Side-chain swaps in a minibinder against a Cache domain

The target is a Cache domain-containing protein from Alphaproteobacteria.

Target sequence: MTMKSTRPVRALVAALLLTFATPAAASGDRGTAEEAQAMVARAIAHYDEMGAEAALARFNADPAPEFLDRDLYIFVYGPEDAIVAHGVDPSLLGRTYSSFTDVDGKRFGEEMRRTASADGTWVDYKWINPATGEVEQKSSWLVLHDGHLFGVSIYKP

Starting binder sequence: SNKEAEERLINAFAEFTQAVARERGLNPTLEEAREVVREAFEKLDDYVDIARFVKEHYGLTDEDHYELVLYLQLLMRI

Co-folded model of the target and the binder:
Amino acid sequence: MTMKSTRPVRALVAALLLTFATPAAASGDRGTAEEAQAMVARAIAHYDEMGAEAALARFNADPAPEFLDRDLYIFVYGPEDAIVAHGVDPSLLGRTYSSFTDVDGKRFGEEMRRTASADGTWVDYKWINPATGEVEQKSSWLVLHDGHLFGVSIYKP
Amino acid sequence: SNKEAEERLINAFAEFTQAVARERGLNPTLEEAREVVREAFEKLDDYVDIARFVKEHYGLTDEDHYELVLYLQLLMRI
């Protein structure tokens, strides 16, 4: 049995990751912590103004520009511990806090649930950045409001 | 819809799974890889565990498991 080299598959995966690595964007292209916090505040204000059903529908169907801006986007966990709104990725709807562990084994989804607070909290984890193709430090700003956990994430500078 | 988005995720991950398995000398069809991936999504909640299910099914390496996880991270926007 000859061991067949499958370097083309590995090279394709590496090339895919490198292809997602765009030229280093100016630091102004990344959302900042202040912008993430402001987006969460806007999402909560919209939720209070329009009511839960209309706000969640807006976040899911038409988030830009207030709730989707560059690499910043709103996501919301509902009172039954599942994602009920996501500004960019509908495949995550219905996933629970227990779905999310990072490459170091940090169960950061459960940390979001455990630390949820009306005053807000940051939860840190590692995630690949599609703009750079590298695993980077990511952090979610999370605010508990009306049984919903509102979040916006940044890639830390 | 979220069901359509989830099916696209399953299909993309199955294509990658098939490629990794073939690198290791196996020969699954794309449909066979889809069935394995769909079973993992049905049985498991955590995406790291979903990738591990696939890795164990095909007897892949820990390095392959890491790459399966990274590919899922590219497909998802948490």

All structures and effects here come from a structural model, so they are plausible predictions that no experiment has checked.

The binder's Y47, in helix 3, lies against target R95, S99 and F100, hydrogen bonding to R95 and pairing backbones with S99. What does Y47H do? Predicted affinity falls. Histidine gives up those contacts and rests on target W127, which the binder's M76 no longer touches. The smaller, more polar ring probably fills tyrosine's place poorly in this setting.

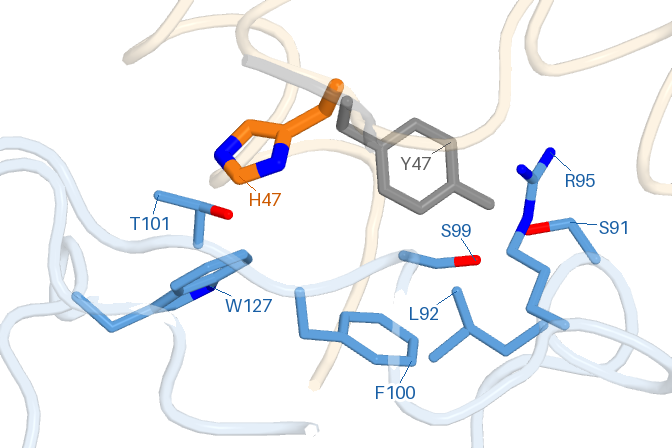
Y47H near target R95, S99, F100 and W127, with the old side chain gray, the new one orange and target residues blue. The close-ups each come from a single predicted structure, whose polar contacts are dashed; the discussion ignores those that don't recur across predictions.

In the binder, R24 of helix 1 grazes target T6, while Q73 of helix 4 sits against target W127 and I128 and hydrogen bonds to both. How do R24I and Q73N fare together? They are strongly disfavored by the calculation, which finds no reliable binding arrangement. Asparagine may be too short to reach the I128 backbone, though either swap could be responsible.

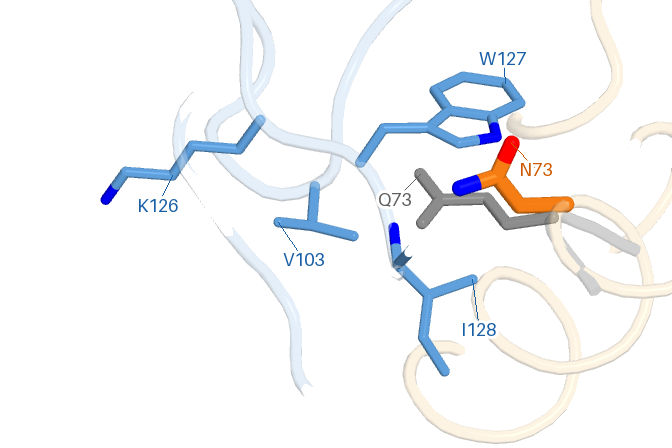
Q73N, overlaid on the earlier pose, beside target W127 and I128.

The binder's A5, in helix 1, nestles against target P90 and S91. What follows from A5L? The predicted effect is strongly negative. Leucine touches the same residues, so the contacts offer no explanation, but the spot may be too tight for more than a methyl group.

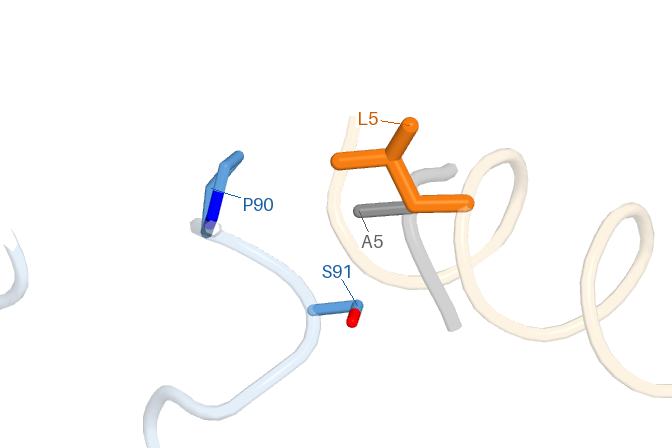
A5L beside target P90 and S91.

Farther along that helix, A19 only brushes target V9. Does A19N matter? Predicted affinity is about unchanged. Asparagine brushes target L12 instead, suggesting a position at the fringe of the interface.

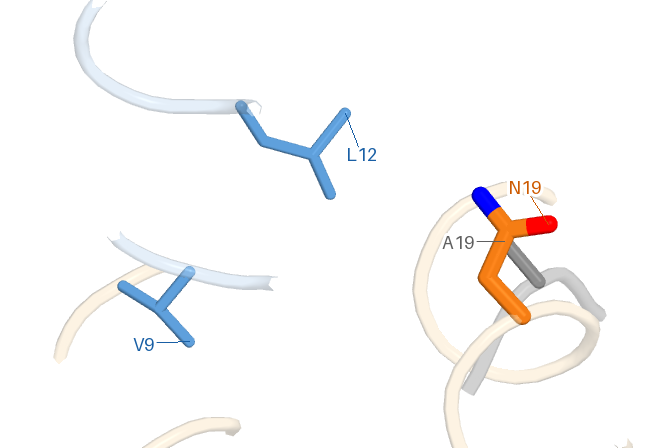
A19N near target V9 and L12.

What about Q73Y, replacing the binder glutamine that bonds to target W127 and I128? It is expected to hurt badly, and the model cannot place the binder with confidence. A rigid aromatic ring probably cannot reproduce the fit and hydrogen bonding of a slender amide.

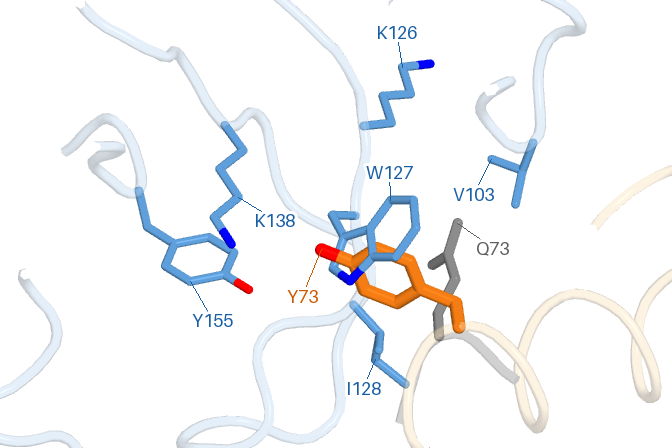
Q73Y, overlaid on the earlier pose, near target K126, W127 and I128.

In the loop before helix 3, the binder's D46 touches target S99 and hydrogen bonds to T101. What is the effect of D46F? It is predicted to destabilize the complex severely, leaving no dependable pose. Phenylalanine has no side-chain oxygen to offer T101, and its bulk may disturb the loop.

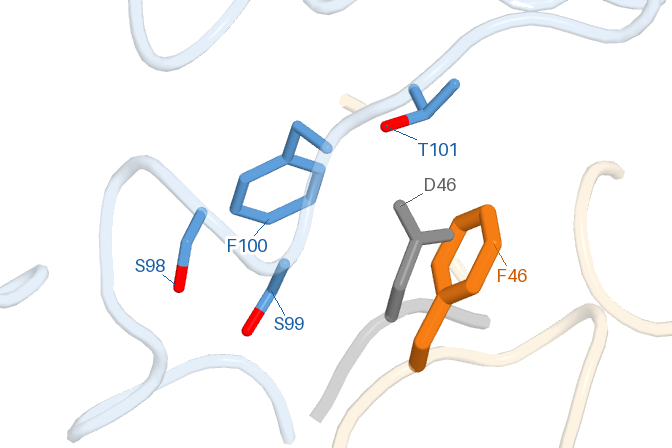
D46F beside target S99 and T101.

The binder's F16, in helix 1, meets target V13, and its M76, in the closing loop, lies against target L92 and W127. How does the pair F16L and M76K perform? Predicted affinity falls steeply, and no convincing complex forms in the model. Putting a charge against hydrophobic side chains is a likely cost, although the loss of the F16 ring may contribute.

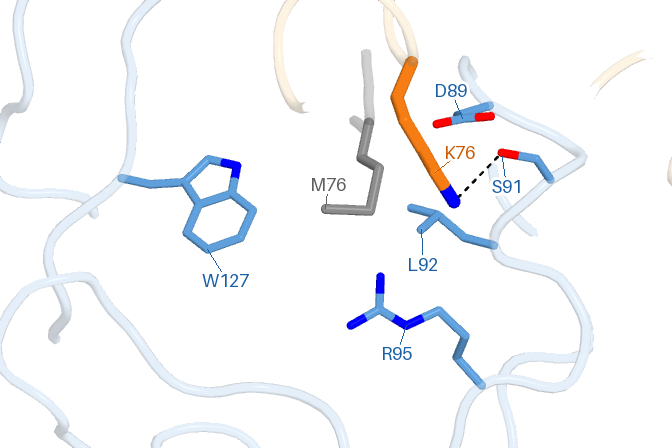
M76K near target L92 and W127.

This step returns to the binder tyrosine beside target R95, S99 and F100. What does Y47Q bring? The calculation disfavors it. Glutamine hydrogen bonds to the backbone of target T101 and touches W127, while the binder's M76 again loses W127. As with histidine, the new contacts apparently fail to repay the loss of the larger ring's packing.

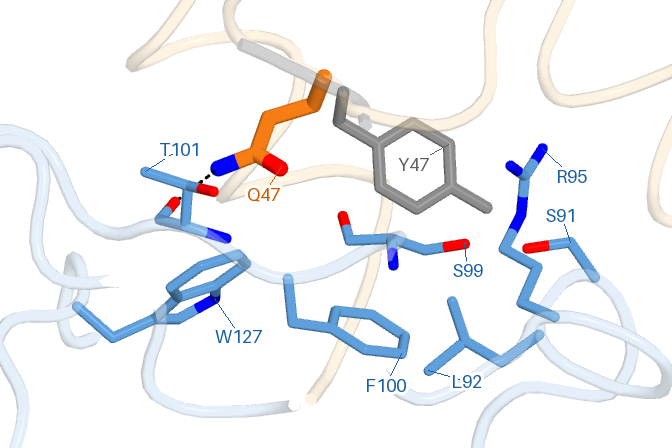
Y47Q among target R95, S99, F100, T101 and W127.

How does A19S, at the binder alanine that skims target V9, compare with the starting design? The predicted effect is neutral, and the swap is not kept. Serine skims V9 too, so this position seems to accept small polar residues without gaining from them.

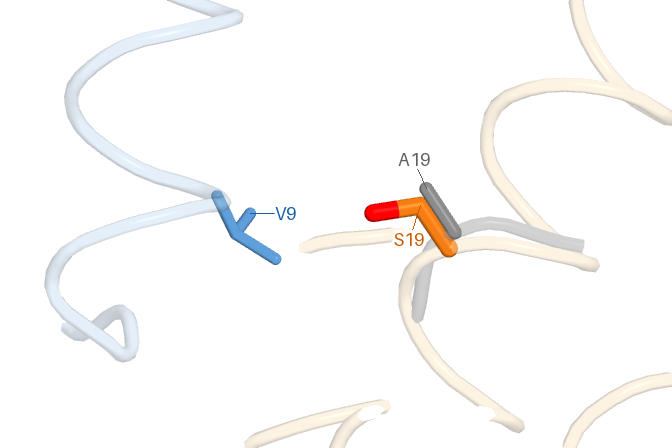
A19S near target V9.

The binder's loop residue D45 hydrogen bonds through its backbone to target R95 and S99, and also bonds to S98. What happens with D45E? Predicted affinity rises, and this design becomes the current lead. Glutamate keeps the R95 bond, gains one to target T96 and settles against T96, S98 and S99, although the earlier bonds to the serines go. Its extra methylene probably lets it lie along the target loop and reach the threonine.

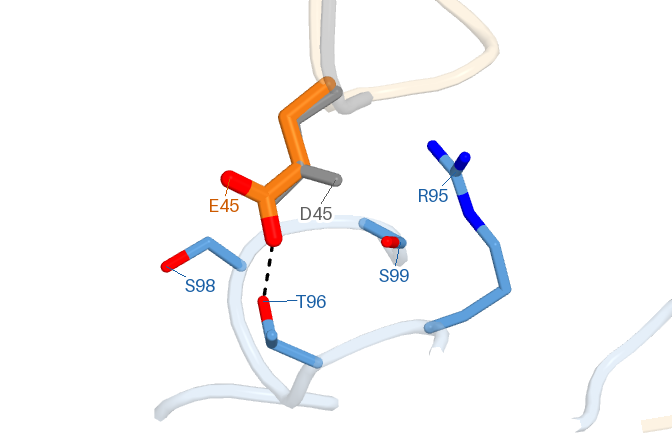
D45E beside target R95, T96, S98 and S99.

In the current lead, A5 still meets target P90 and S91, and L75, ending helix 4, has only a glancing contact with target D89. What do A5V and L75M do? Together they are expected to hurt greatly. Both new residues keep the same neighbors. Crowding at position 5 would agree with the leucine result, but this step does not separate the swaps.

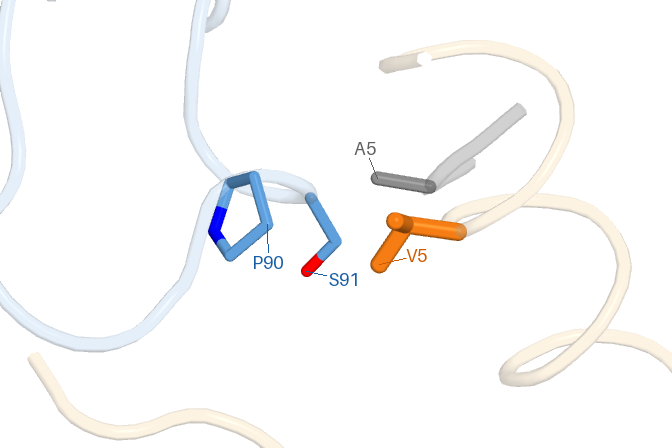
A5V beside target P90 and S91.

The binder's E45 bonds to target R95 and T96, and Y47 covers R95, S99 and F100. Where does combining E45L with Y47F lead? Predicted affinity holds roughly level, so the current lead stays. Leucine loses glutamate's contacts and makes just a backbone bond to S99. Phenylalanine loses the hydrogen bond to R95 but keeps the packing and adds target L92. A loss and a gain may be cancelling.

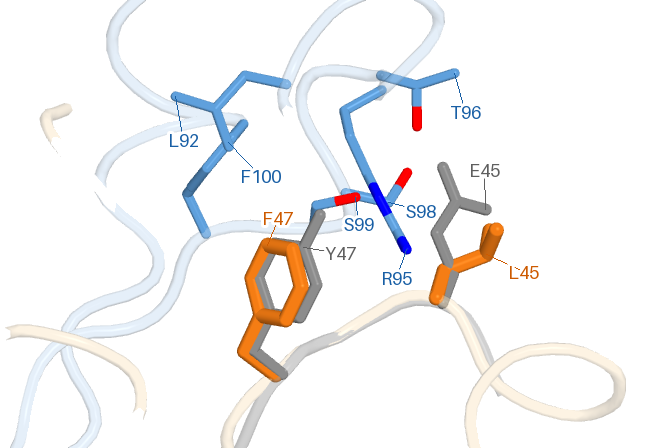
E45L and Y47F near target L92, R95, T96, S99 and F100.

Consider M76H, at the binder methionine touching target L92 and W127. How does it fare? The predicted effect is large and negative. Histidine keeps L92 but loses W127, and the binder's Y47 and R77 lose packing against target S99 and D89, respectively. A flexible, nonpolar chain seems to suit this space better than a polar ring.

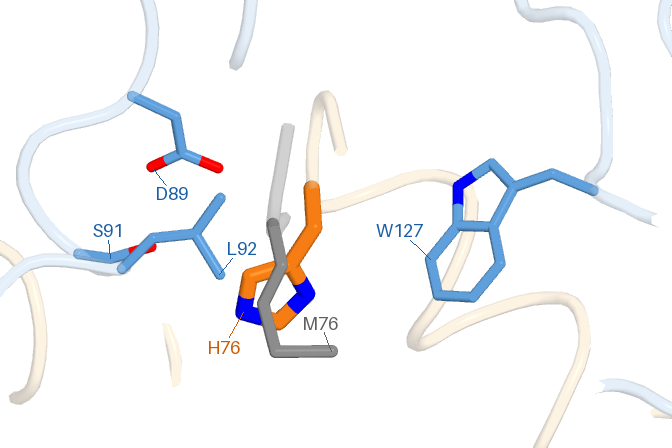
M76H near target L92 and W127.

Near the binder's N terminus, N2 touches target L93 and hydrogen bonds to its backbone, while E45 lies along target T96, S98 and S99. What comes of N2L with E45Q? The pair is predicted to destabilize the complex. Leucine still touches L93 but cannot make the side-chain bond. Glutamine has backbone bonds to target R95 and S99, yet loses the T96 bond and the packing. Either loss could account for the result.

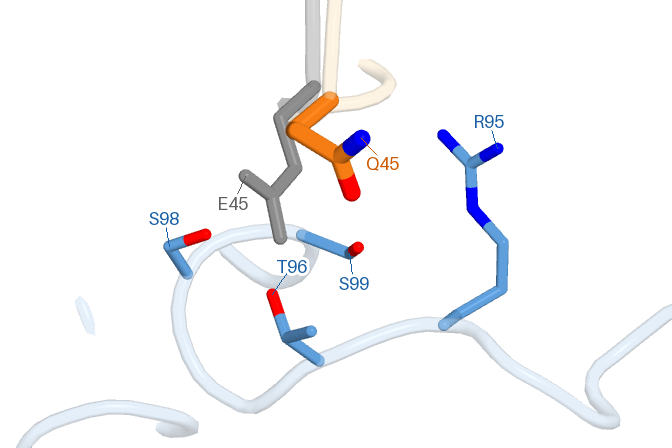
E45Q beside target R95, T96, S98 and S99.

Besides packing on target R95 and F100, the binder's Y47 pairs its backbone with that of target S99. What does Y47P do here? It is heavily disfavored by the calculation, with no trustworthy pose emerging. Proline lacks both the aromatic ring and a backbone NH, so it probably undermines packing and pairing at once.

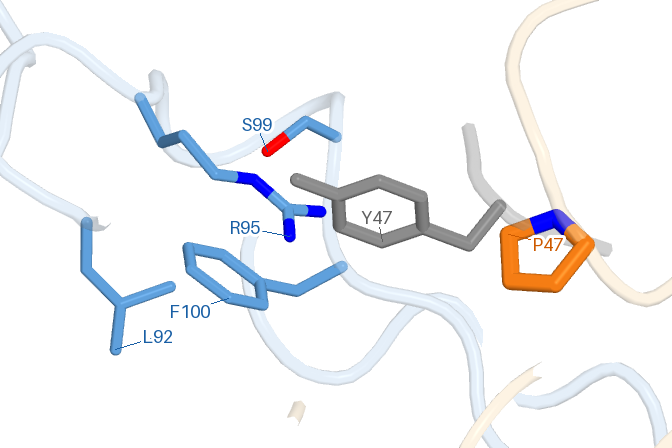
Y47P near target R95, S99 and F100.

Next comes D46E, lengthening the binder aspartate that touches target S99 and bonds to T101. Which way does the prediction move? Predicted affinity falls sharply. Glutamate retains those contacts and even adds a salt bridge to target R107. However, the neighboring Y47 shifts toward target T101 and W127, losing R95 and its backbone pairing with S99. That disruption may outweigh the new ion pair.

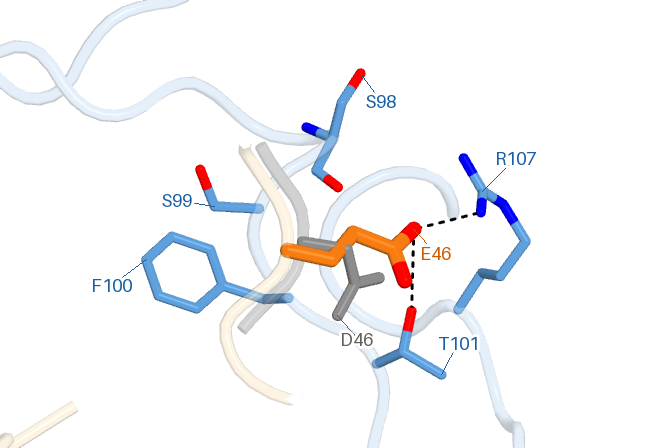
D46E near target S99, T101 and R107.

The binder's loop residue L44 lightly touches target R95, as L75 does target D89. What is the result of L44A with L75M? The combination is expected to hurt. Alanine has no lasting target contact, methionine still skims D89, and the binder's D46 gains a bond to the target T101 backbone. These small changes do not explain the decline, which might arise within the binder's own fold.

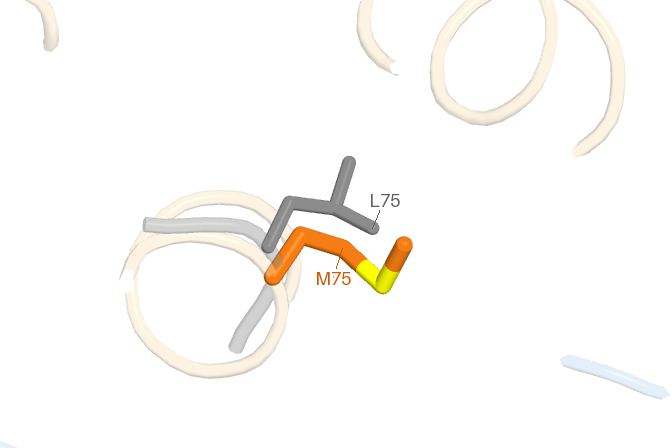
L75M, with no target residue near enough to be drawn.

What does Y47F do alone, removing the binder hydroxyl beside target R95 from the ring that covers S99 and F100? The predicted effect is positive, and the design with E45 and F47 becomes the current lead. Phenylalanine loses the R95 hydrogen bond, preserves the packing and S99 backbone pairing, and reaches target L92. The binder's E45 also gains a backbone bond to S99. Nonpolar contact seems worth more here than the hydroxyl, and the earlier neutral pairing now suggests that E45L cancelled this benefit.

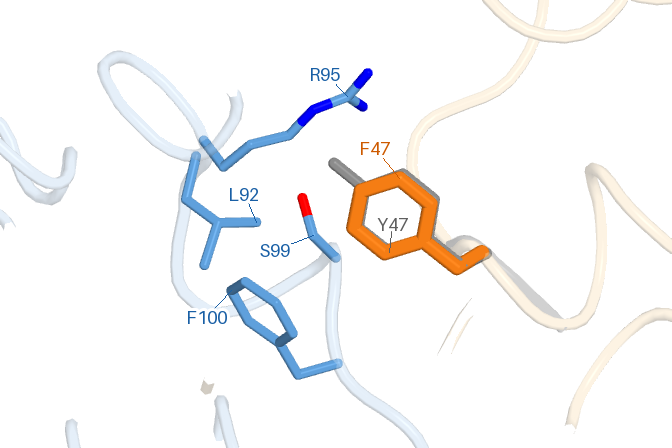
Y47F beside target L92, R95, S99 and F100.

The binder's F47 now rests on target L92, R95, S99 and F100. Its R77, in the closing loop, touches target Y73, V88, D89 and P130, with backbone bonds to Y73, H86 and D89. How do F47H and R77P fare together? They are predicted to stabilize the complex, and both are kept. Histidine maintains the S99 pairing, adds another bond to that backbone and lies against target T101 and W127. Proline keeps the H86 bond and fits against H86, D89 and L92, while helix 1 contacts shift. Histidine was disfavored in the starting design, so its value may depend on its surroundings, or proline may supply the gain by stiffening the tail. Neither swap was tested alone on the current lead.

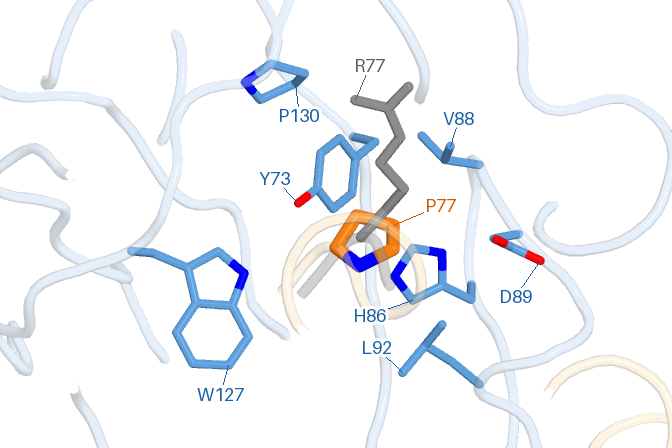
R77P among target Y73, H86, D89 and L92.

The best design overall carries D45E, Y47H and R77P, and the calculation strongly favors it over the start.

Final binder sequence: SNKEAEERLINAFAEFTQAVARERGLNPTLEEAREVVREAFEKLEDHVDIARFVKEHYGLTDEDHYELVLYLQLLMPI

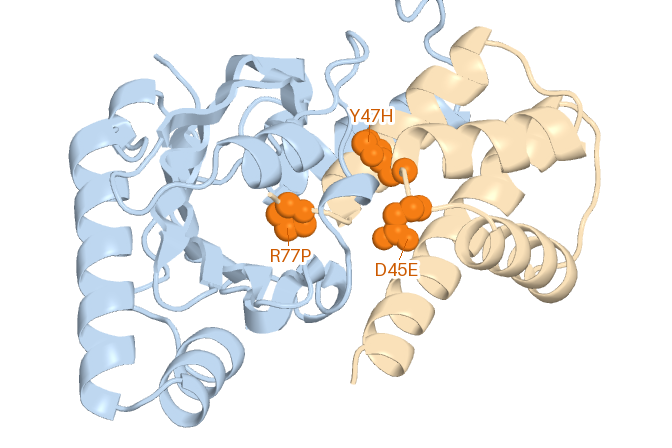
The final complex, with the target pale blue, the binder pale orange and side chains that differ from the start as orange spheres.

Against this target, the predictions favor a binder loop that follows target R95 to T101. That means glutamate at binder position 45 to reach T96, the short aspartate at 46 for T101, and a residue at 47 that preserves backbone pairing with S99. Phenylalanine serves there, as does histidine when accompanied by P77.

They also favor keeping the binder's Q73 against target W127 and I128, flexible nonpolar M76 beside target L92, and a small A5 by target S91. The binder's I78, never swapped, sits among target F75, F100, F108 and W127 in the final model, while position 19 appears tolerant. The predictions argue against extra bulk at 5, 46 or 73, histidine or probably lysine at 76, glutamine or proline at 47, and a salt bridge gained at the cost of the S99 pairing.